Q: The target is response regulator rcp1: MANSDFQILLADDDEDDCMFFKEALDELALCATLKTVNNGVELMDFLENNLPNLPQVLFLDLNMPRKSGTECLLEIKQCEKFRHLPIIIYSTSSNIDVMDQLYRQGAQYYIRKPADFSNLKRVISRTIELIKQKRVLQASREEFVIQP

The starting minibinder is: SNPARNRRYARILAEYAPIVKRLIREAFVINLEELKAIQGELLKTRKELRGVLAKVEAEENIAEAEKLIGHVYHLLAIVARKMREKEAAIASGQ

This is the structural model for those sequences.
């Protein structure tokens, strides 16, 4: 029986990255739906307007207009009605200090945006598998960065 | 790092951005012959952007070049898959 209740939210202002993410997800043939928002204000509005029905996972770009991904991460994790939402950082940066900061702020995993489409599919697939394993606690710092 | 040189490469990259964006759009709506033409243009664009990446020095130019090259690599993979699907359909009479 097709139960399409696994909902993925992507917050990313780069239309091309959103399209490649959607194409990768479509090629994986997962039973999942994708919703995209293009800035941090839209992200927070979407979460508020869809309560109590939150997505199962948020992929969050850091460099968005109006409200950054870092600001959104902090707001979500400080709000009791949102703080259980798994947040996957999805960024071009590989700065270790930034990764450590995001880990301390409660991000579940970190993905450096891959340059290779096969690797993009692999990291999405692995991340979804990890989320579906019903992890309640934040991953260890060793497991934080998802490799393809 | 020479400011005039950095401005010149920023302009060069700004000219590639719309080319890559056009190729992305075209790759999702075309037949096999058009896909072959897009693939050729993507390979040429990749070669040129890698040449630009080898010459850029400012961090923002490096980041922009890497982003455009990454989009070209993603699109090459997608186009190759679409071409294989269309070639298989033609071979099977579908």
């Amino acid at each position: 029986m097709a139960n399409s209740d696994f909902q993925i939210l992507l917050a990313d202002d780069d239309e091309d990255d959103c399209m490649f993410f959607k194409e990768a997800l479509d090629e994986l043939a997962l039973c999942a739906t994708l919703k995209t928002v293009n800035n941090g204000v839209e992200l927070m509005d979407f979460l508020e307007n869809n309560l109590p029905n939150l997505p199962q996972v948020l992929f969050l770009d850091l460099n968005m207009p109006r409200k950054s991904g870092t600001e959104c991460l902090l707001e979500i994790k400080q709000c009791e009605k949102f703080r259980h939402l798994p947040i996957i950082i999805y960024s071009t940066s590989s700065n270790i200090d930034v990764m450590d900061q995001l880990y301390r702020q409660g991000a579940q995993y970190y993905i450096r945006k891959p340059a290779d489409f096969s690797n993009l599919k692999r990291v999405i697939s692995r991340t979804i598998e990890l989320i579906k394993q019903k992890r309640v606690l934040q991953a260890s710092r060793e497991e934080f960065v998802i490799q393809p | 790092s020479n400011p005039a040189r950095n401005r010149r490469y920023a302009r060069i990259l700004a000219e590639y951005a719309p080319i890559v964006k056009r190729l992305i759009r075209e790759a999702f709506v075309i037949n096999l012959e058009e896909l072959k033409a897009i693939q050729g243009e993507l390979l040429k664009t990749r070669k040129e952007l890698r040449g630009v990446l080898a010459k850029v020095e400012a961090e923002e130019n490096i980041a922009e070049a890497e982003k455009l090259i990454g989009h070209v690599y993603h699109l090459l993979a997608i186009v190759a898959r679409k071409m294989r699907e269309k070639e298989a359909a033609i071979a099977s009479g579908q």

A: All structures and binding outcomes here are computed, not measured.

Q: What does K67H do in the first trial?

A: Binder Lys67, on helix 3, forms a salt bridge with target Asp14. The mutation is predicted to weaken binding. No reliable pose emerges, but histidine is shorter and mostly uncharged, so it probably cannot maintain that bridge.

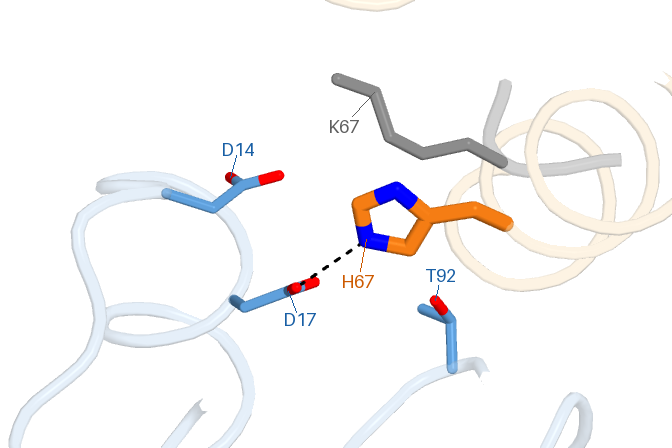
K67H near target Asp14, Asp17 and Thr92, with the old side chain gray, the new one orange and target residues blue. Throughout, dashed lines are the polar contacts of just the one model drawn; only those that persist from model to model count as bonds in the text.

Q: What about I78L?

A: Binder Ile78, also on helix 3, rests against the target's Phe20, Glu23 and Phe117. Leucine is predicted to weaken binding, and its contacts are uncertain. The two side chains are similarly hydrophobic but branch differently, which suggests that shape matters here.

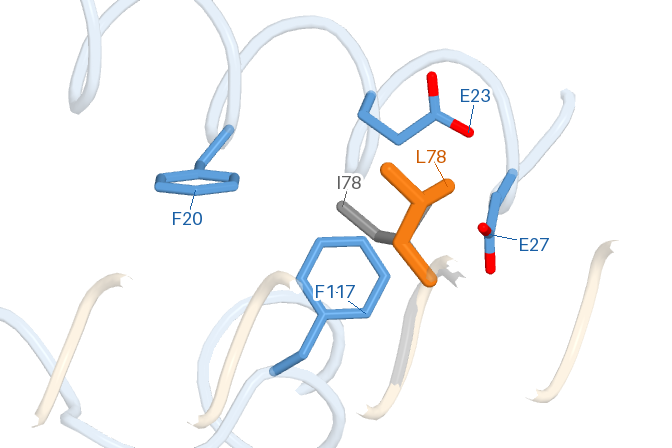
I78L laid onto the earlier design's pose, with target Phe20, Glu23, Glu27 and Phe117.

Q: How does R81Q fare?

A: One helical turn along, binder Arg81 forms salt bridges with target Glu23 and Glu27 and lies against the latter. Weaker binding is predicted with glutamine. The variant cannot be placed with confidence, so lost charge pairing is only a possible reason in this design.

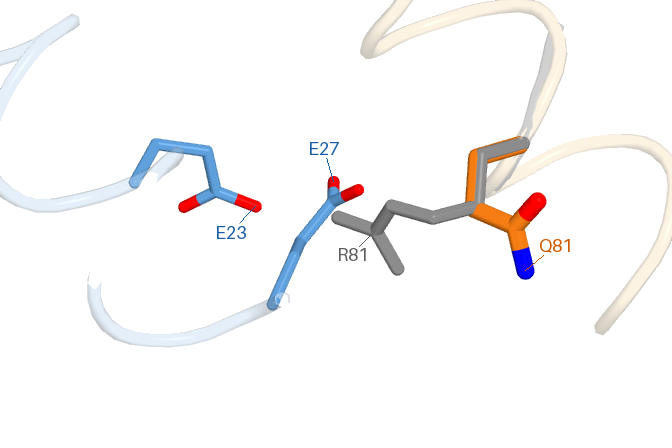
R81Q overlaid on the earlier design's pose, beside target Glu23 and Glu27.

Q: And F28D, on helix 1?

A: The binder's Phe28 leans on target Met19. Aspartate is predicted to weaken binding. There is no dependable pose to inspect, but a small, charged group is probably a poor substitute for an aromatic ring against nonpolar methionine.

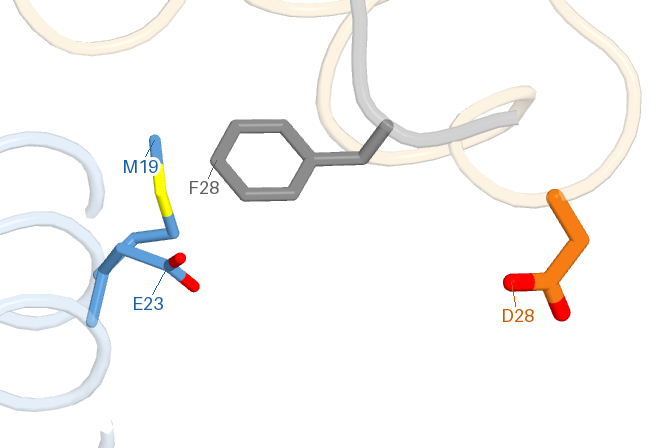
F28D superimposed on the earlier design's pose, with target Met19 and Glu23.

Q: What happens with Y73R?

A: Tyr73, on binder helix 3, only grazes target Ala115. This mutation is predicted to weaken binding, so the starting design remains the running best. The bound arrangement is uncertain, and tyrosine's faint contact does not explain the loss.

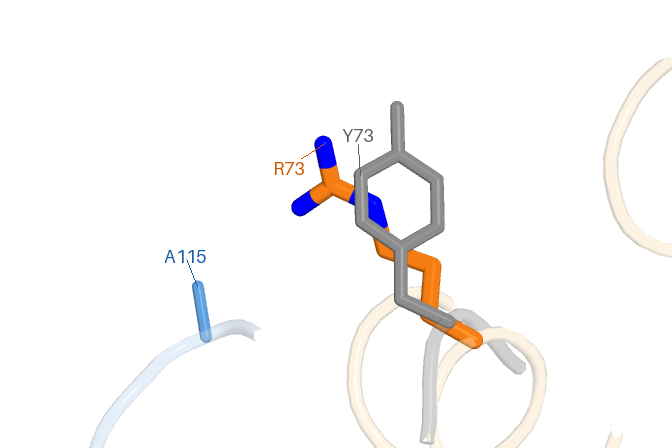
Y73R beside target Ala115.

Q: What does G70R do?

A: Binder Gly70, on helix 3, has no side chain and just brushes target Ala115. Arginine is predicted to strengthen binding greatly, and this variant becomes the running best.

Arg70 forms a salt bridge with target Asp17 and lies along the target loop at Lys113, Pro114 and Ala115. Elsewhere, binder His71 gains packing against target Asp17, while binder Ile24 loses touch with target Met19. The new bridge and added contact surface likely outweigh any repulsion from the nearby positive Lys113. Replacing flexible glycine may also steady the helix.

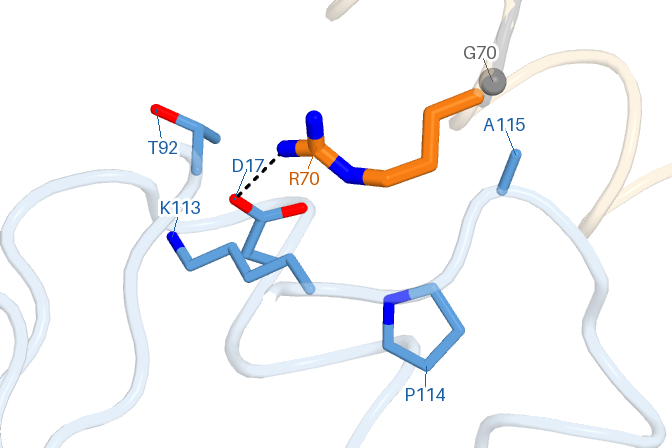
G70R with target Asp17, Thr92, Lys113, Pro114 and Ala115.

Q: With Arg70 in place, how does H74Y compare?

A: Binder His74 sits among the target's Phe20, Asp116, Phe117 and Leu120, and hydrogen bonds to the backbone of Pro114 and Phe117. The prediction is that tyrosine strengthens binding, so it joins the running best.

Tyr74 keeps those packing partners and the bond to Pro114. The bond to Phe117 disappears, as does binder Arg70's packing on Pro114 and Ala115. The larger ring may fill this mostly hydrophobic site well enough to make up for those losses.

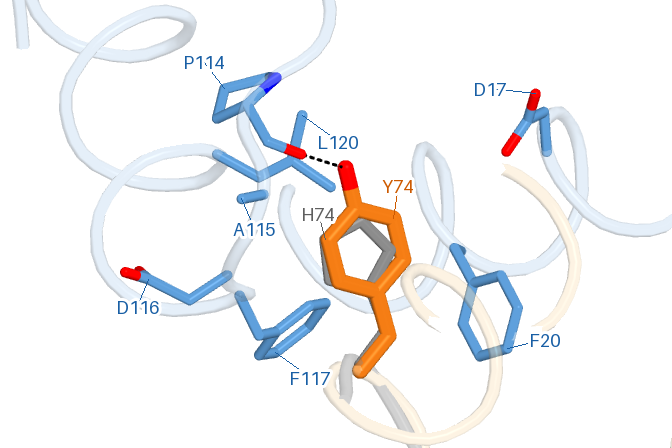
H74Y among target residues including Phe20, Pro114, Asp116, Phe117 and Leu120.

Q: What about the same substitution at the binder's His71, H71Y?

A: In the running best, His71 hydrogen bonds to target Asp17 and touches both it and Phe20. Tyrosine here is predicted to weaken binding and is not kept.

Tyr71 hydrogen bonds to target Asp14 and Asp17 and contacts Asp16, Asp17 and Phe20, while binder Arg70 regains target Ala115. These added contacts do not explain the result. One possibility is that a bulky neutral ring screens the aspartates from water without balancing their charge.

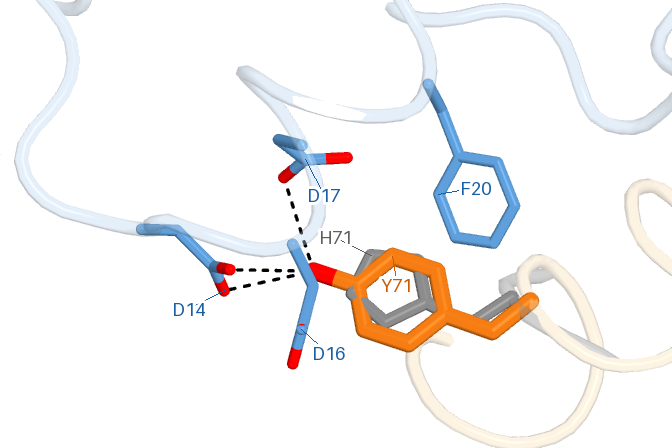
H71Y with target Asp14, Asp16, Asp17 and Phe20.

Q: And H71K?

A: This trial replaces the same histidine, with its contacts to target Asp17 and Phe20. Lysine is predicted to strengthen binding, making G70R/H71K/H74Y the running best.

Lys71 forms salt bridges with target Asp14 and Asp16 and runs alongside Asp16 and Phe20. Binder Arg70 again reaches target Ala115, while binder Lys67 gives up its bridge to Asp14. A flexible, positive side chain probably suits this acidic cluster better than either ring, and Lys71 appears to take over the pairing with Asp14.

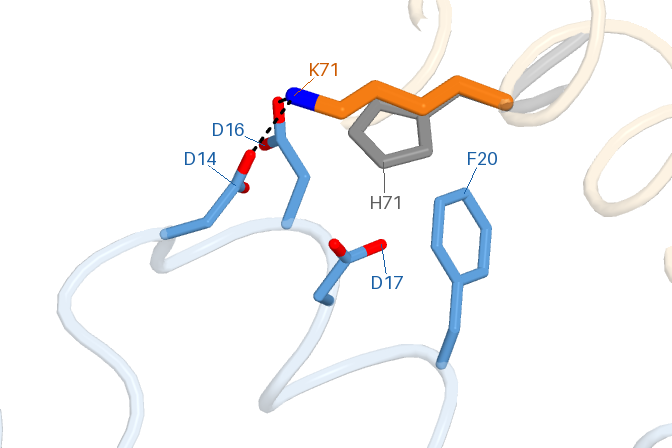
H71K with target Asp14, Asp16, Asp17 and Phe20.

Q: What comes of I30A?

A: Ile30 lies in a binder loop and makes no lasting contact with the target. Binding is predicted to strengthen with alanine, so the mutation is carried forward. Ala30 has no consistent target partner either, leaving the gain unexplained by contacts. An effect on the binder's own fold is possible.

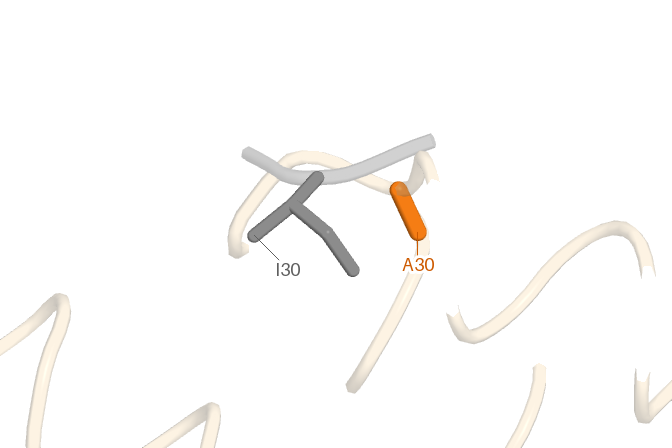
I30A, with no target residue close enough to be drawn.

Q: How does I78E compare with that running best?

A: Binder Ile78 still nestles against target Phe20, Glu23 and Phe117. Glutamate is predicted to weaken binding sharply and is dropped. The packing is gone, and Glu78 brings a negative charge close to target Glu23 and Glu27. Lost hydrophobic contact and charge repulsion likely compound each other.

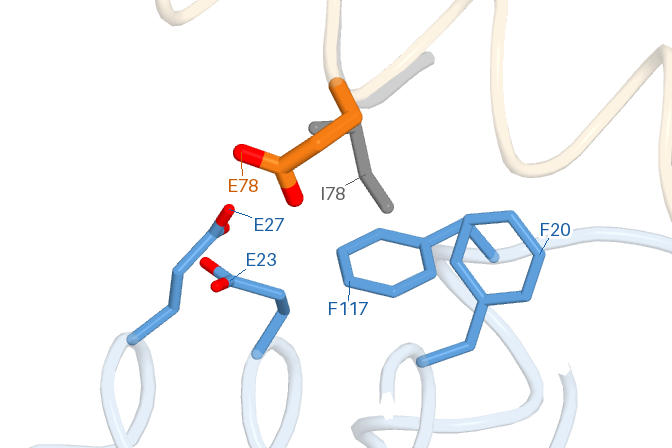
I78E with target Phe20, Glu23, Glu27 and Phe117.

Q: And I78V?

A: The starting point is again isoleucine against target Phe20, Glu23 and Phe117. Predicted binding is essentially unchanged, and Ile78 stays. Val78 reaches all the same partners. Valine shares isoleucine's nonpolar character and its branch at the beta carbon, which may be why it is tolerated where leucine and glutamate are not, although the leucine trial uses an earlier design.

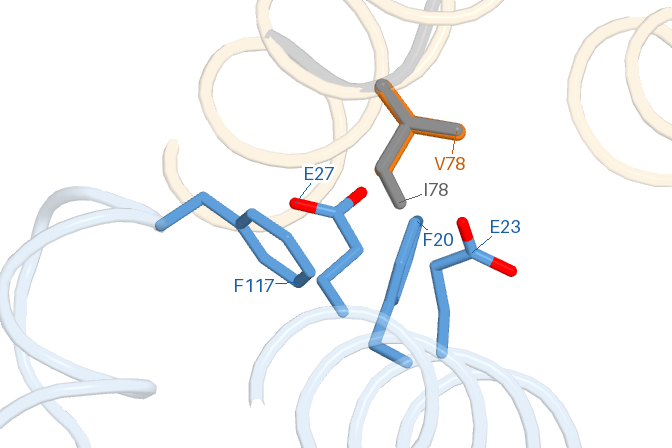
I78V with target Phe20, Glu23, Glu27 and Phe117.

Q: What does I24Y do?

A: In the current running best, Ile24 on binder helix 1 touches target Asp16, Met19 and Phe20. The swap is predicted to weaken binding, so isoleucine remains. Tyr24 holds on to Met19 and Phe20 but loses Asp16, and binder Phe28 comes away from Met19. The larger ring may crowd the spot and disturb its neighbor's packing.

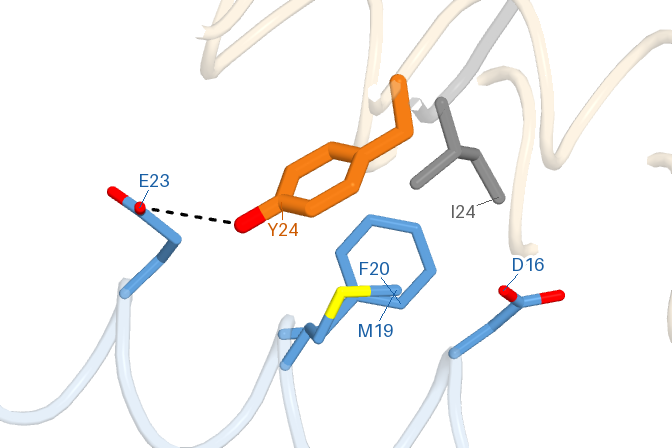
I24Y with target Asp16, Met19, Phe20 and Glu23.

Q: How about A89E?

A: Ala89, toward the end of binder helix 3, has no regular contact with the target. Glutamate leaves predicted binding about the same and is not adopted. It finds no target partner either, so its charge probably sits too far away to matter.

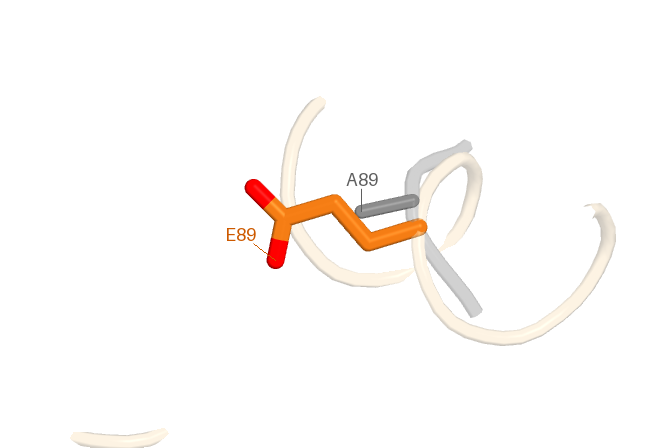
A89E, with no target residue near enough to show.

Q: And A63E?

A: Binder Ala63, earlier in that helix, also lacks a persistent target contact. No real change in binding is predicted, and the running best stands. Glu63 stays out of the interface, which likely accounts for the indifference.

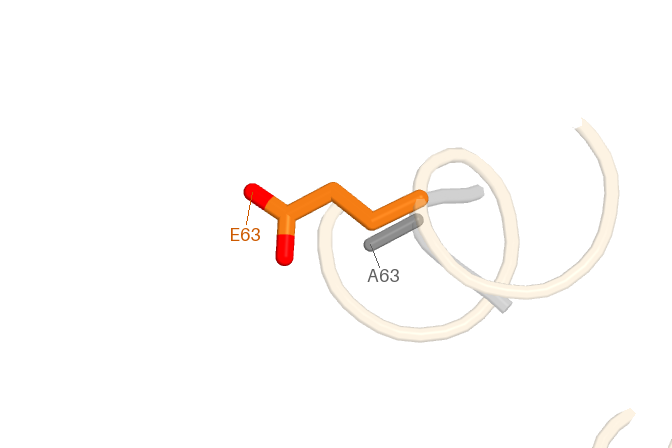
A63E, with no target residue within drawing range.

Q: What happens with R81V?

A: In the running best, binder Arg81 lies against target Glu27 and forms a salt bridge with it. With valine, binding is predicted to hold about level, so Arg81 is retained.

Val81 still touches Glu27, and binder Lys82 gains a salt bridge with target Glu23, which may offset the lost one. Glutamine's predicted cost at this position comes in the starting design, so the reinforced interface may also depend less on this charge.

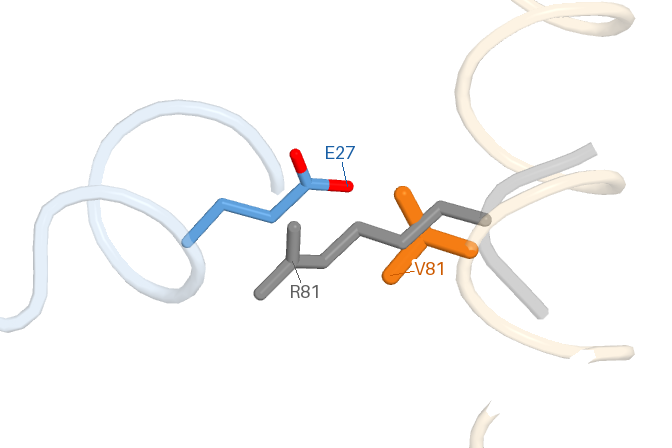
R81V beside target Glu27.

Q: Which design is best overall?

A: The one carrying I30A/G70R/H71K/H74Y, a combination predicted to strengthen binding greatly over the start, with a confidently modelled interface. Its sequence is: SNPARNRRYARILAEYAPIVKRLIREAFVANLEELKAIQGELLKTRKELRGVLAKVEAEENIAEAEKLIRKVYYLLAIVARKMREKEAAIASGQ

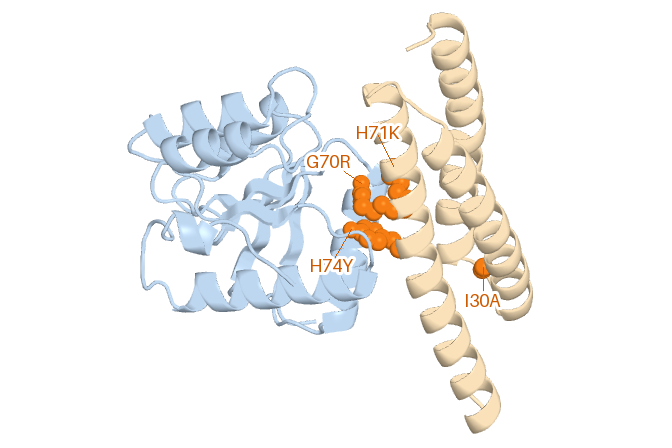
The whole final complex, with the target pale blue, the binder pale orange and the side chains that differ from the start as orange spheres.

Q: What does this target want from a binder?

A: The predictions favor long, positive side chains facing the target's Asp14, Asp16 and Asp17. Binder Arg70 pairs with Asp17, Lys71 with Asp14 and Asp16, and Lys21 with Asp16.

Next to those charges, they favor a well-fitted hydrophobic surface over target Met19, Phe20, Phe117 and Leu120. On binder helix 3, that means tyrosine at 74, which also bonds to the target's Pro114 backbone, and isoleucine or valine at 78, supported by Leu75 and Ala77. Helix 1 contributes Ile24 and Phe28 against target Met19. Binder Arg81 pairs with target Glu27, though valine serves about as well in the best design. Away from the interface, alanine is preferred to isoleucine at binder position 30, and positions 63 and 89 tolerate glutamate.

The predictions argue against acidic residues at binder position 28 and especially 78, leucine at 78, and tyrosine at 24 or 71. In the starting design they also disfavor K67H, Y73R and R81Q. Matching the target's local charge and shape appears to count for more than simply adding contacts.